Designing a minibinder against a YaaA family protein

The site on this YaaA family protein from Lachnospiraceae mixes nonpolar side chains with charged ones and with polar backbone groups. A binder has to cover the greasy surface without stranding polar atoms away from both water and a partner. All structures and binding outcomes here are computed, not measured.

Target sequence: MKIILSPAKKMIVDIDNLAPVELPVYIDKTAEVLNWMKSKSKEELKAIWKCNDKIAEQNFNRLENMDLYNRLTPAVLAYEGIAFQYMAPSVFEIQQFEYLQNHLRILSAFYGILKPMDGVT

Starting 70-residue binder: QWVLIERDFFGIQLFVRRDPDANELEVALRFPNGRAFVFALNEDNFEPTPEFTDLDDFSELDDLEFDLDQ

Backbone model:
Amino acid sequence: MKIILSPAKKMIVDIDNLAPVELPVYIDKTAEVLNWMKSKSKEELKAIWKCNDKIAEQNFNRLENMDLYNRLTPAVLAYEGIAFQYMAPSVFEIQQFEYLQNHLRILSAFYGILKPMDGVT
Amino acid sequence: QWVLIERDFFGIQLFVRRDPDANELEVALRFPNGRAFVFALNEDNFEPTPEFTDLDDFSELDDLEFDLDQ
Repeated sequence: MKIILSPAKKMIVDIDNLAPVELPVYIDKTAEVLNWMKSKSKEELKAIWKCNDKIAEQNFNRLENMDLYNRLTPAVLAYEGIAFQYMAPSVFEIQQFEYLQNHLRILSAFYGILKPMDGVT
Repeated sequence: QWVLIERDFFGIQLFVRRDPDANELEVALRFPNGRAFVFALNEDNFEPTPEFTDLDDFSELDDLEFDLDQ
């Protein structure tokens, strides 16, 4: 049985449980877009994002503080949505994680597609 | 028909469309710089295509309103 989930809005950082095994497959494209946004002024980014000043400030802070390669959490452990909470992956054994790697994919607008043990920030 | 599934904080939008003839899920990402990237997910083995296909034609993806005020 194959399962596709969308990510939850809330995320956590958990570096004390399981280590991620890989980076997301399309991480280089994510990095290109991120670097492109970092090259823009705050005013240009607000126009691009088509948002009010409050949202623009929040996104600008997220952009400045984004690090794609450090303090990574396995994707299946990183999301706090009801679907992820119901799985309770924090109590899985190695065989269950191996099953998920083959049967679960997470669609992410930021990363494209994630395997459960891909490291996300 | 492309269906919007997810939108992140930076306004990147993820759309999906199923290709029943090829047993594939097509996935499109529309980035705020105006580019769109497409990959396919094979539904039998869950392997994505090795590379994105870059698209300059974004008209198919412009049918949804973008709103970050939430």

Each mutant of the binder is made from and compared with the baseline, the best design so far. Its mutations carry forward only if it becomes the new baseline.

True or false: would p.Glu6Gln + p.Phe52Tyr cost the binder some binding? False; it gains predicted binding and becomes the baseline. In strand 1, Glu6 hydrogen-bonds to the backbone of target Ala109, whereas Gln6 also reaches that of Leu107, plausibly because an amide can donate hydrogen bonds. Tyr52 keeps the same partners, and binder Asp54 gains a salt bridge to target Lys29. Neither mutation can be credited alone.

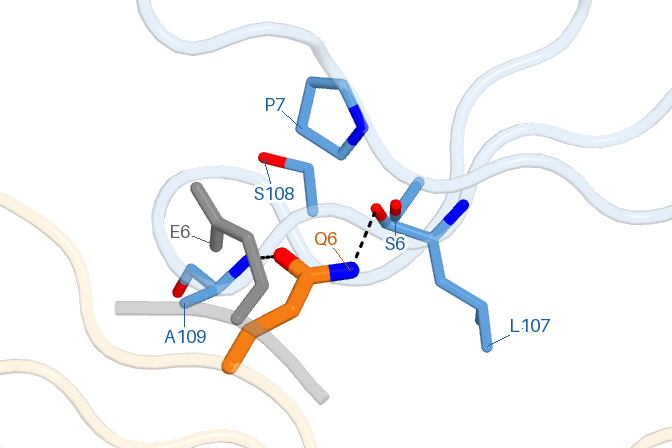
The p.Glu6Gln site, with the old side chain gray, the new one orange, and target residues including Leu107 and Ala109 blue. These views use one predicted model apiece and draw its polar contacts as dashes; the discussion ignores those that don't recur across predictions.

Suppose p.Leu29Ala + p.Asp54Lys were introduced: what would happen to binding? It is predicted to weaken. Leu29, in strand 3, rests against target Ala109 and Gly112, contacts that alanine loses. The loop substitution removes the salt bridge to target Lys29. Either loss could matter.

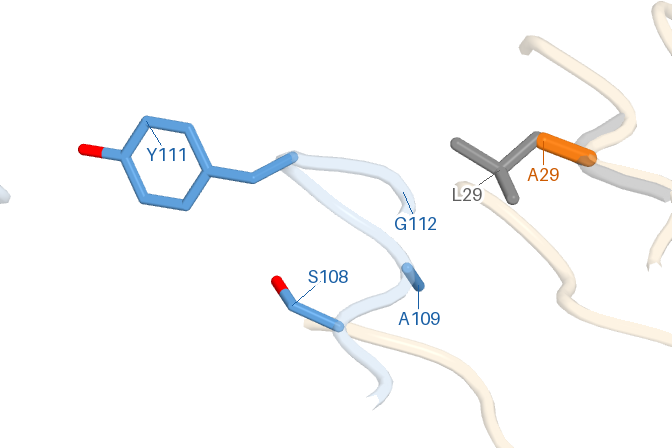
The p.Leu29Ala site, with target Ala109 and Gly112.

In your opinion, does p.Phe31His push affinity up or down? Up, in the prediction, and His31 joins the baseline. Both rings lie against target Lys29 and Val33 from strand 3, so the local contacts do not explain the gain. A new salt bridge between binder Arg35 and target Glu32 may contribute.

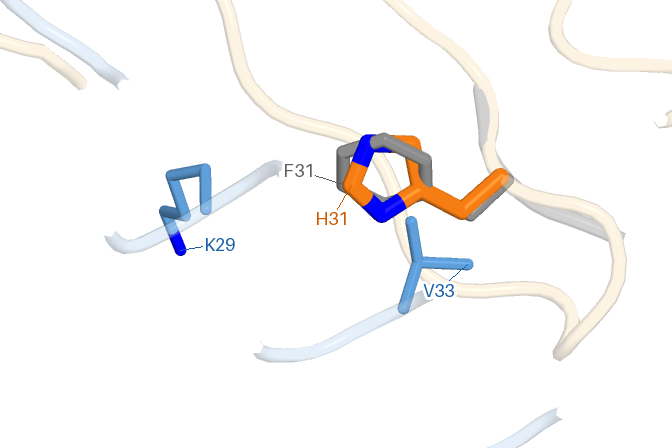
The p.Phe31His site, with target Lys29 and Val33.

Does p.Leu14Gln + p.Phe46Arg make this a weaker binder? Yes, far weaker as modelled. In strand 2, Leu14 covers target Leu107, Ser108 and Ala109, while glutamine keeps only Ala109. In strand 5, arginine loses all of Phe46's contacts, with target Lys2, Ile3, Ile4, His103 and Arg105. A positive charge probably suits those basic neighbours poorly.

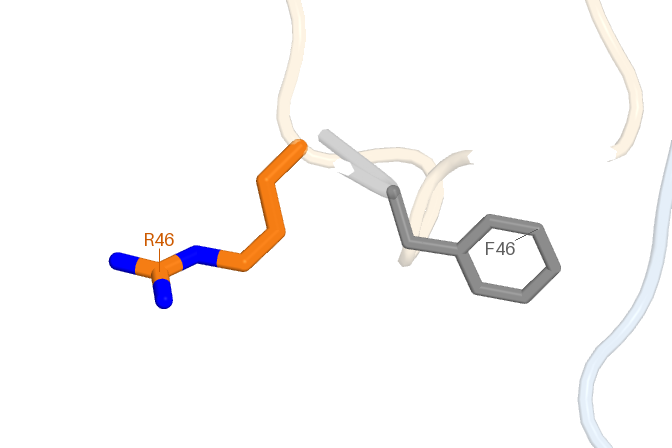
The p.Phe46Arg site, with the old binder overlaid on the new pose and no target residue near enough to draw.

Would p.Gln6Leu + p.Val27Phe + p.Arg35Gln + p.Phe46Tyr hurt the binder's grip? Yes, predicted binding falls sharply. Phe27 makes fuller contact with target Leu107, but Leu6 cannot form glutamine's side-chain hydrogen bonds, Gln35 gives up the salt bridge to target Glu32, and Tyr46 loses target Ile4 and His103. The added packing apparently cannot repay these losses.

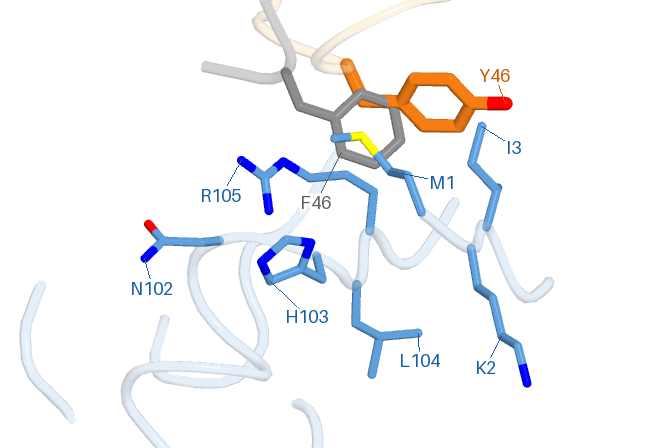
The p.Phe46Tyr site, with target Lys2, Ile3, His103 and Arg105.

Can you say whether p.Tyr52Phe hurts or helps binding? It hurts, according to the prediction. Either ring sits against target Tyr26 and Lys29 from strand 5, so no direct contact accounts for the hydroxyl's value. The effect may be indirect, since binder Glu47 loses salt bridges to target Arg105 and Lys115.

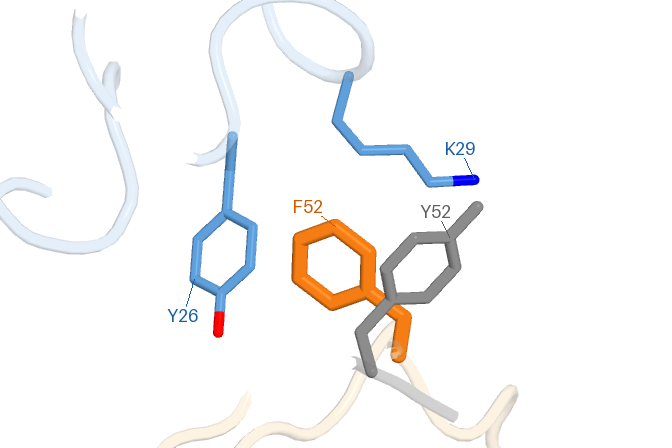
The p.Tyr52Phe site, with target Tyr26 and Lys29.

True or false: would p.Phe10Leu + p.Phe37Asn + p.Phe46Tyr + p.Tyr52Phe cost some binding? True, and the predicted loss is large. Loop residue Phe10 nestles among target Leu34, Met37, Trp49, Asn59, Arg62, Leu63, Met66 and Phe110; leucine packs against only Met37 and Phe110. Asn37 loses target Tyr26 and Lys29, Tyr46 covers less surface, and Phe52 keeps its partners. Reduced aromatic packing is a likely cause.

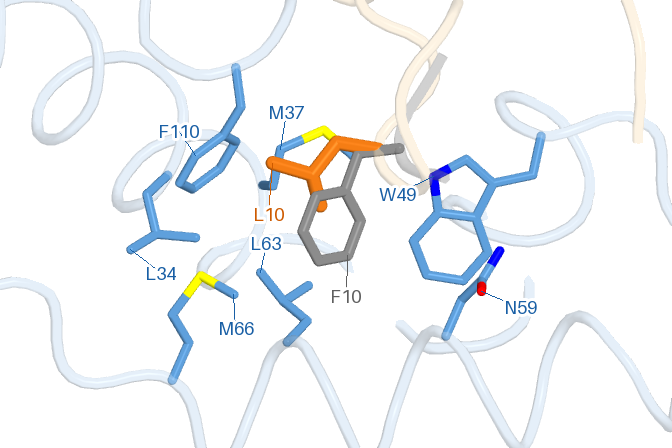
The p.Phe10Leu site, with target Met37, Trp49, Leu63 and Phe110.

Suppose the binder carried p.Ile12Val + p.Pro48Ser: how would binding respond? It is expected to weaken. Ile12, in strand 2, touches target Ala109 and Phe110, but the shorter valine misses Phe110. Pro48, in strand 5, meets target Arg105, Ile113 and Lys115, while serine finds no lasting partner. Both changes seem to leave surface uncovered.

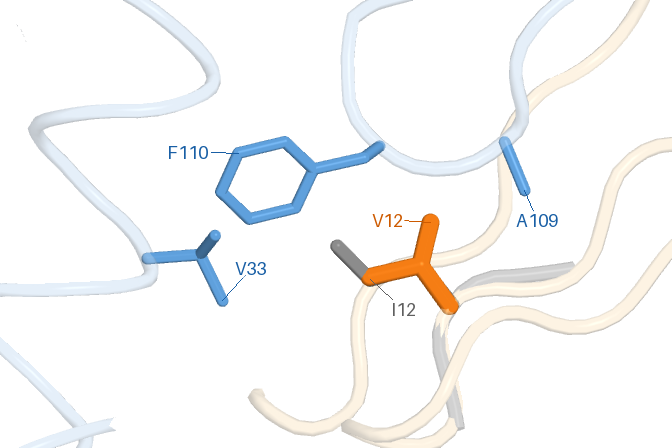
The p.Ile12Val site, with target Val33, Ala109 and Phe110.

Would you judge that p.Leu29Ile moves affinity up or down? Neither, it seems from the prediction, so the baseline stands. Isoleucine loses target Ala109 but stays against Gly112, which suggests that a similarly sized nonpolar side chain is enough.

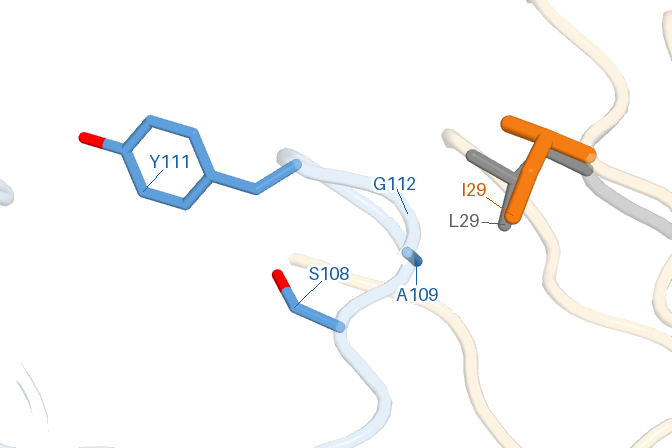
The p.Leu29Ile site, with target Ala109 and Gly112.

Does p.Ile12Ala + p.Leu25Ile + p.Leu29Arg + p.Phe37Tyr make the binder weaker? Yes, much weaker by computation. Ala12 loses target Phe110, Tyr37 loses target Tyr26, and position 25 remains marginal. Arg29 adds hydrogen bonds to target Thr30 and the Phe110 backbone, but these may not offset the lost packing and the cost of removing water from a charge.

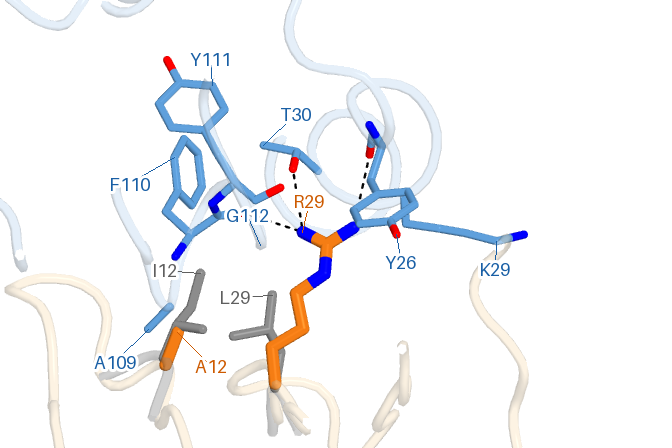
The p.Leu29Arg + p.Ile12Ala sites, with target Thr30, Ala109, Phe110 and Gly112.

Would p.Ile12Trp + p.Leu14Phe loosen the binder's hold? Yes, modelled binding drops steeply. Trp12 extends to target Thr30 and Val33, but Phe14 loses target Ser108, and binder Gln6 loses its hydrogen bonds to the target backbone. The extra bulk probably keeps the neighbouring strand from seating properly.

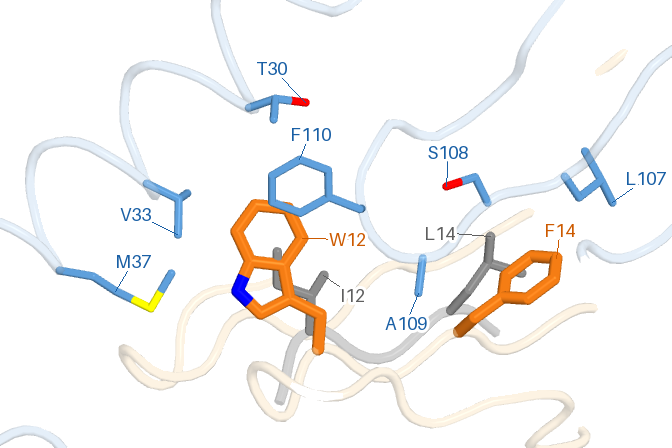
The p.Ile12Trp + p.Leu14Phe sites, with target Thr30, Val33, Leu107 and Ala109.

Does p.Gln6Arg + p.Phe10Tyr + p.Arg35Ile + p.Leu41Glu hurt or help? It hurts predicted binding greatly. The mutant cannot be placed reliably on the target, so its contacts are unknown. In the baseline, these positions supply hydrogen bonds, pocket packing, a salt bridge and, from Leu41, contact with target Arg105 and Ile113. Any of these could be disrupted.

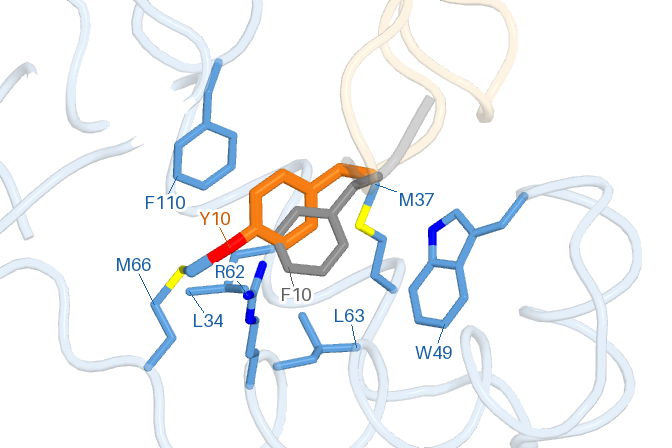
The p.Phe10Tyr site, with target Met37, Trp49, Leu63 and Phe110.

True or false: would p.Phe10Asp sacrifice some binding? True, with a large computed loss. Aspartate only grazes target Trp49 and Cys51, giving up the extensive packing of the phenyl ring. This single mutation isolates position 10, and a small charged group appears ill suited to its mostly nonpolar pocket.

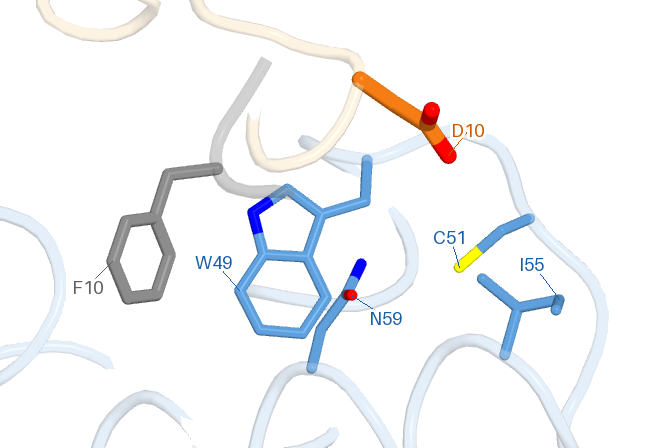
The p.Phe10Asp site, with target Trp49, Cys51, Ile55 and Asn59, and the old binder overlaid on the new pose.

Suppose p.Pro48Asp were introduced: what would follow? Little change in binding is predicted, and the baseline stays. Aspartate trades proline's packing for a salt bridge to target Arg105, while binder Phe46 loses its backbone hydrogen bond to that residue. Gains and losses may roughly cancel.

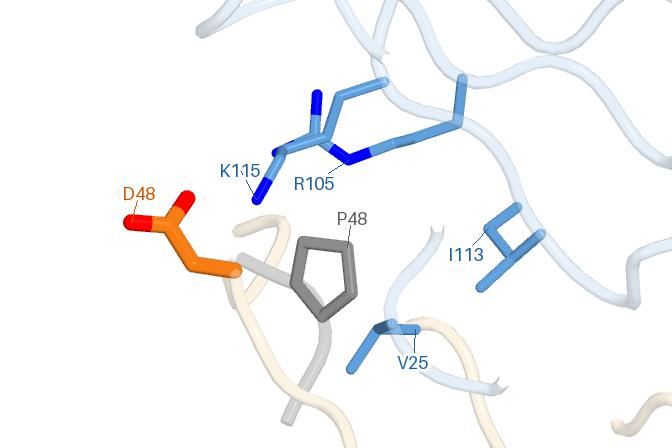
The p.Pro48Asp site, with target Arg105, Ile113 and Lys115.

In your view, does p.Arg35Lys raise or lower affinity? Neither, as modelled, so it is not kept. From strand 4, lysine preserves the salt bridge to target Glu32. It also avoids arginine's close approach to the like-charged target Lys29, with no evident net benefit.

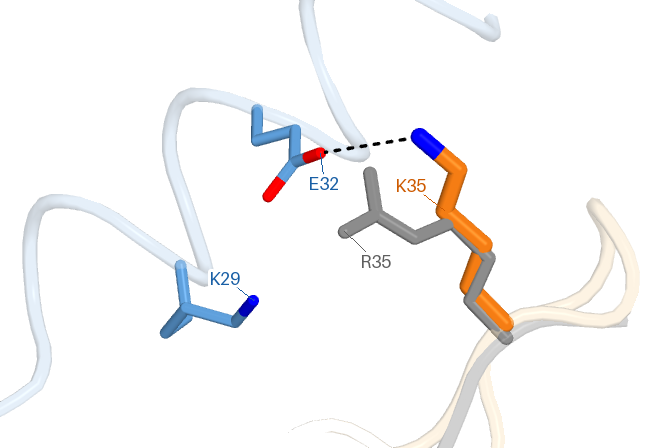
The p.Arg35Lys site, with target Lys29 and Glu32.

Does p.Phe9Pro + p.Leu29Ile + p.Pro48Val + p.Tyr52Phe give a weaker binder? No, a stronger one is predicted, and it becomes the baseline. Pro9 loses target Arg62 but keeps the backbone hydrogen bond to target Asn59, and may stiffen its loop. Val48 exchanges target Arg105 and Lys115 for Tyr26, retaining Ile113. Phe52 leaves the interface, while binder Thr53 gains a backbone hydrogen bond to target Lys29. Alone, p.Leu29Ile is neutral and p.Tyr52Phe unfavorable, so the gain presumably comes from position 9, position 48 or the combination.

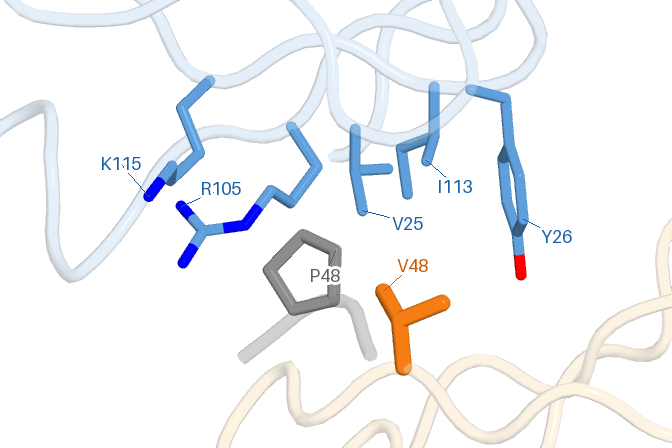
The p.Pro48Val site, with target Tyr26, Arg105 and Ile113.

Would p.Phe39Glu hurt the binder's grip? Yes, binding is expected to weaken. Phe39, in strand 4, lies across target Tyr26, Gly112 and Ile113. Glutamate keeps Ile113 and hydrogen-bonds to Tyr26, which seems a poor exchange for the ring's broad nonpolar face.

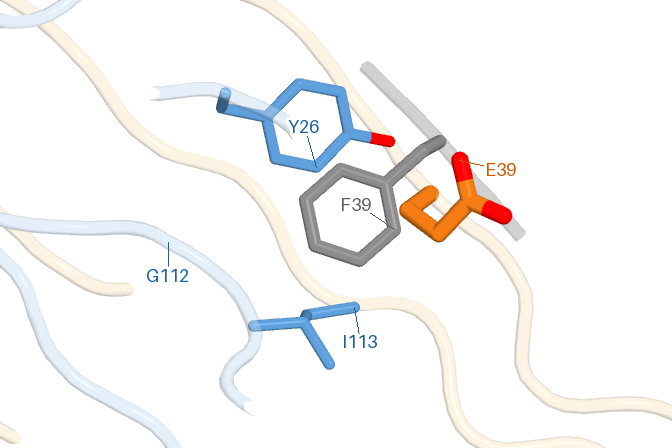
The p.Phe39Glu site, with target Tyr26, Gly112 and Ile113.

Can you say whether p.Phe46Ala + p.Asp54Glu hurts or helps? It hurts predicted binding. Ala46 keeps target His103 and Arg105, regaining a backbone hydrogen bond to the latter, but loses Lys2, Ile4 and Leu104. Position 54 loses a glancing contact with target Lys29, and binder Thr53 loses its hydrogen bond there. The missing ring is a plausible cause, though it is not tested alone.

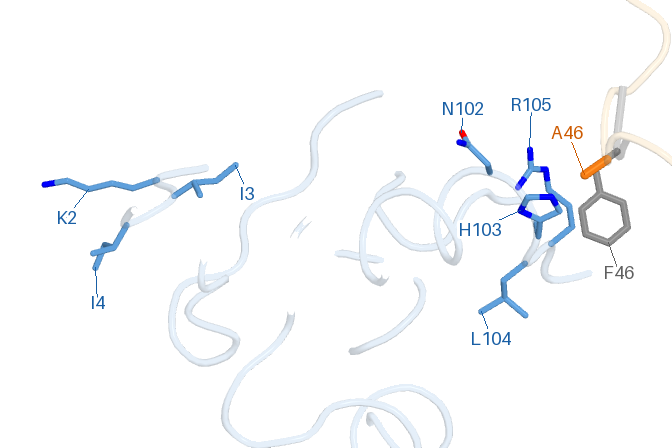
The p.Phe46Ala site, with target Lys2, Ile4, His103 and Arg105.

The best design overall carries p.Glu6Gln + p.Phe9Pro + p.Leu29Ile + p.Phe31His + p.Pro48Val, with position 52 back to phenylalanine. It is predicted to bind far better than the start, and its interface is modelled with confidence.

Final sequence: QWVLIQRDPFGIQLFVRRDPDANELEVAIRHPNGRAFVFALNEDNFEVTPEFTDLDDFSELDDLEFDLDQ

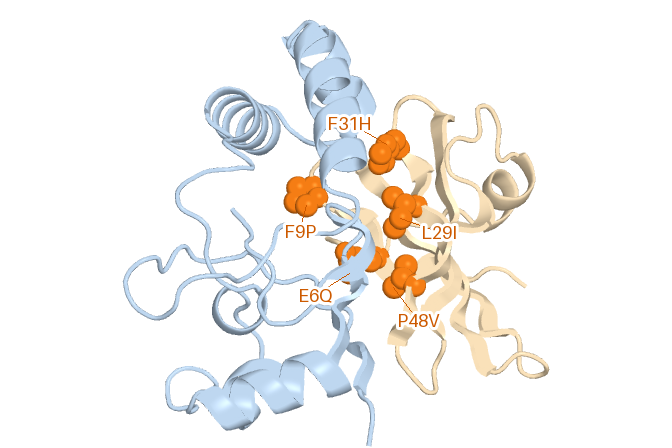
The final complex, with the target pale blue, the binder pale orange, and side chains that differ from the start as orange spheres.

The predictions favor a binder anchored by phenylalanines: Phe10 in the pocket around target Met37, Trp49 and Phe110, Phe39 over target Tyr26 and Ile113, and probably Phe46 beside target Ile4 and Phe37 beside target Tyr26. Along target Leu107 to Gly112, they favor medium aliphatic side chains at binder positions 12, 14 and 29, with Gln6 bonding to the target backbone, although most of that evidence comes from combined mutations. Histidine is preferred to phenylalanine at binder position 31, position 35 accepts arginine or lysine, and position 48 accommodates proline, aspartate or, in combination, valine.

They disfavor replacing the aromatic anchors with charged or smaller residues, and either shrinking or enlarging the side chains of strand 2. New hydrogen bonds gained at the expense of nonpolar packing tend not to improve predicted binding at this site.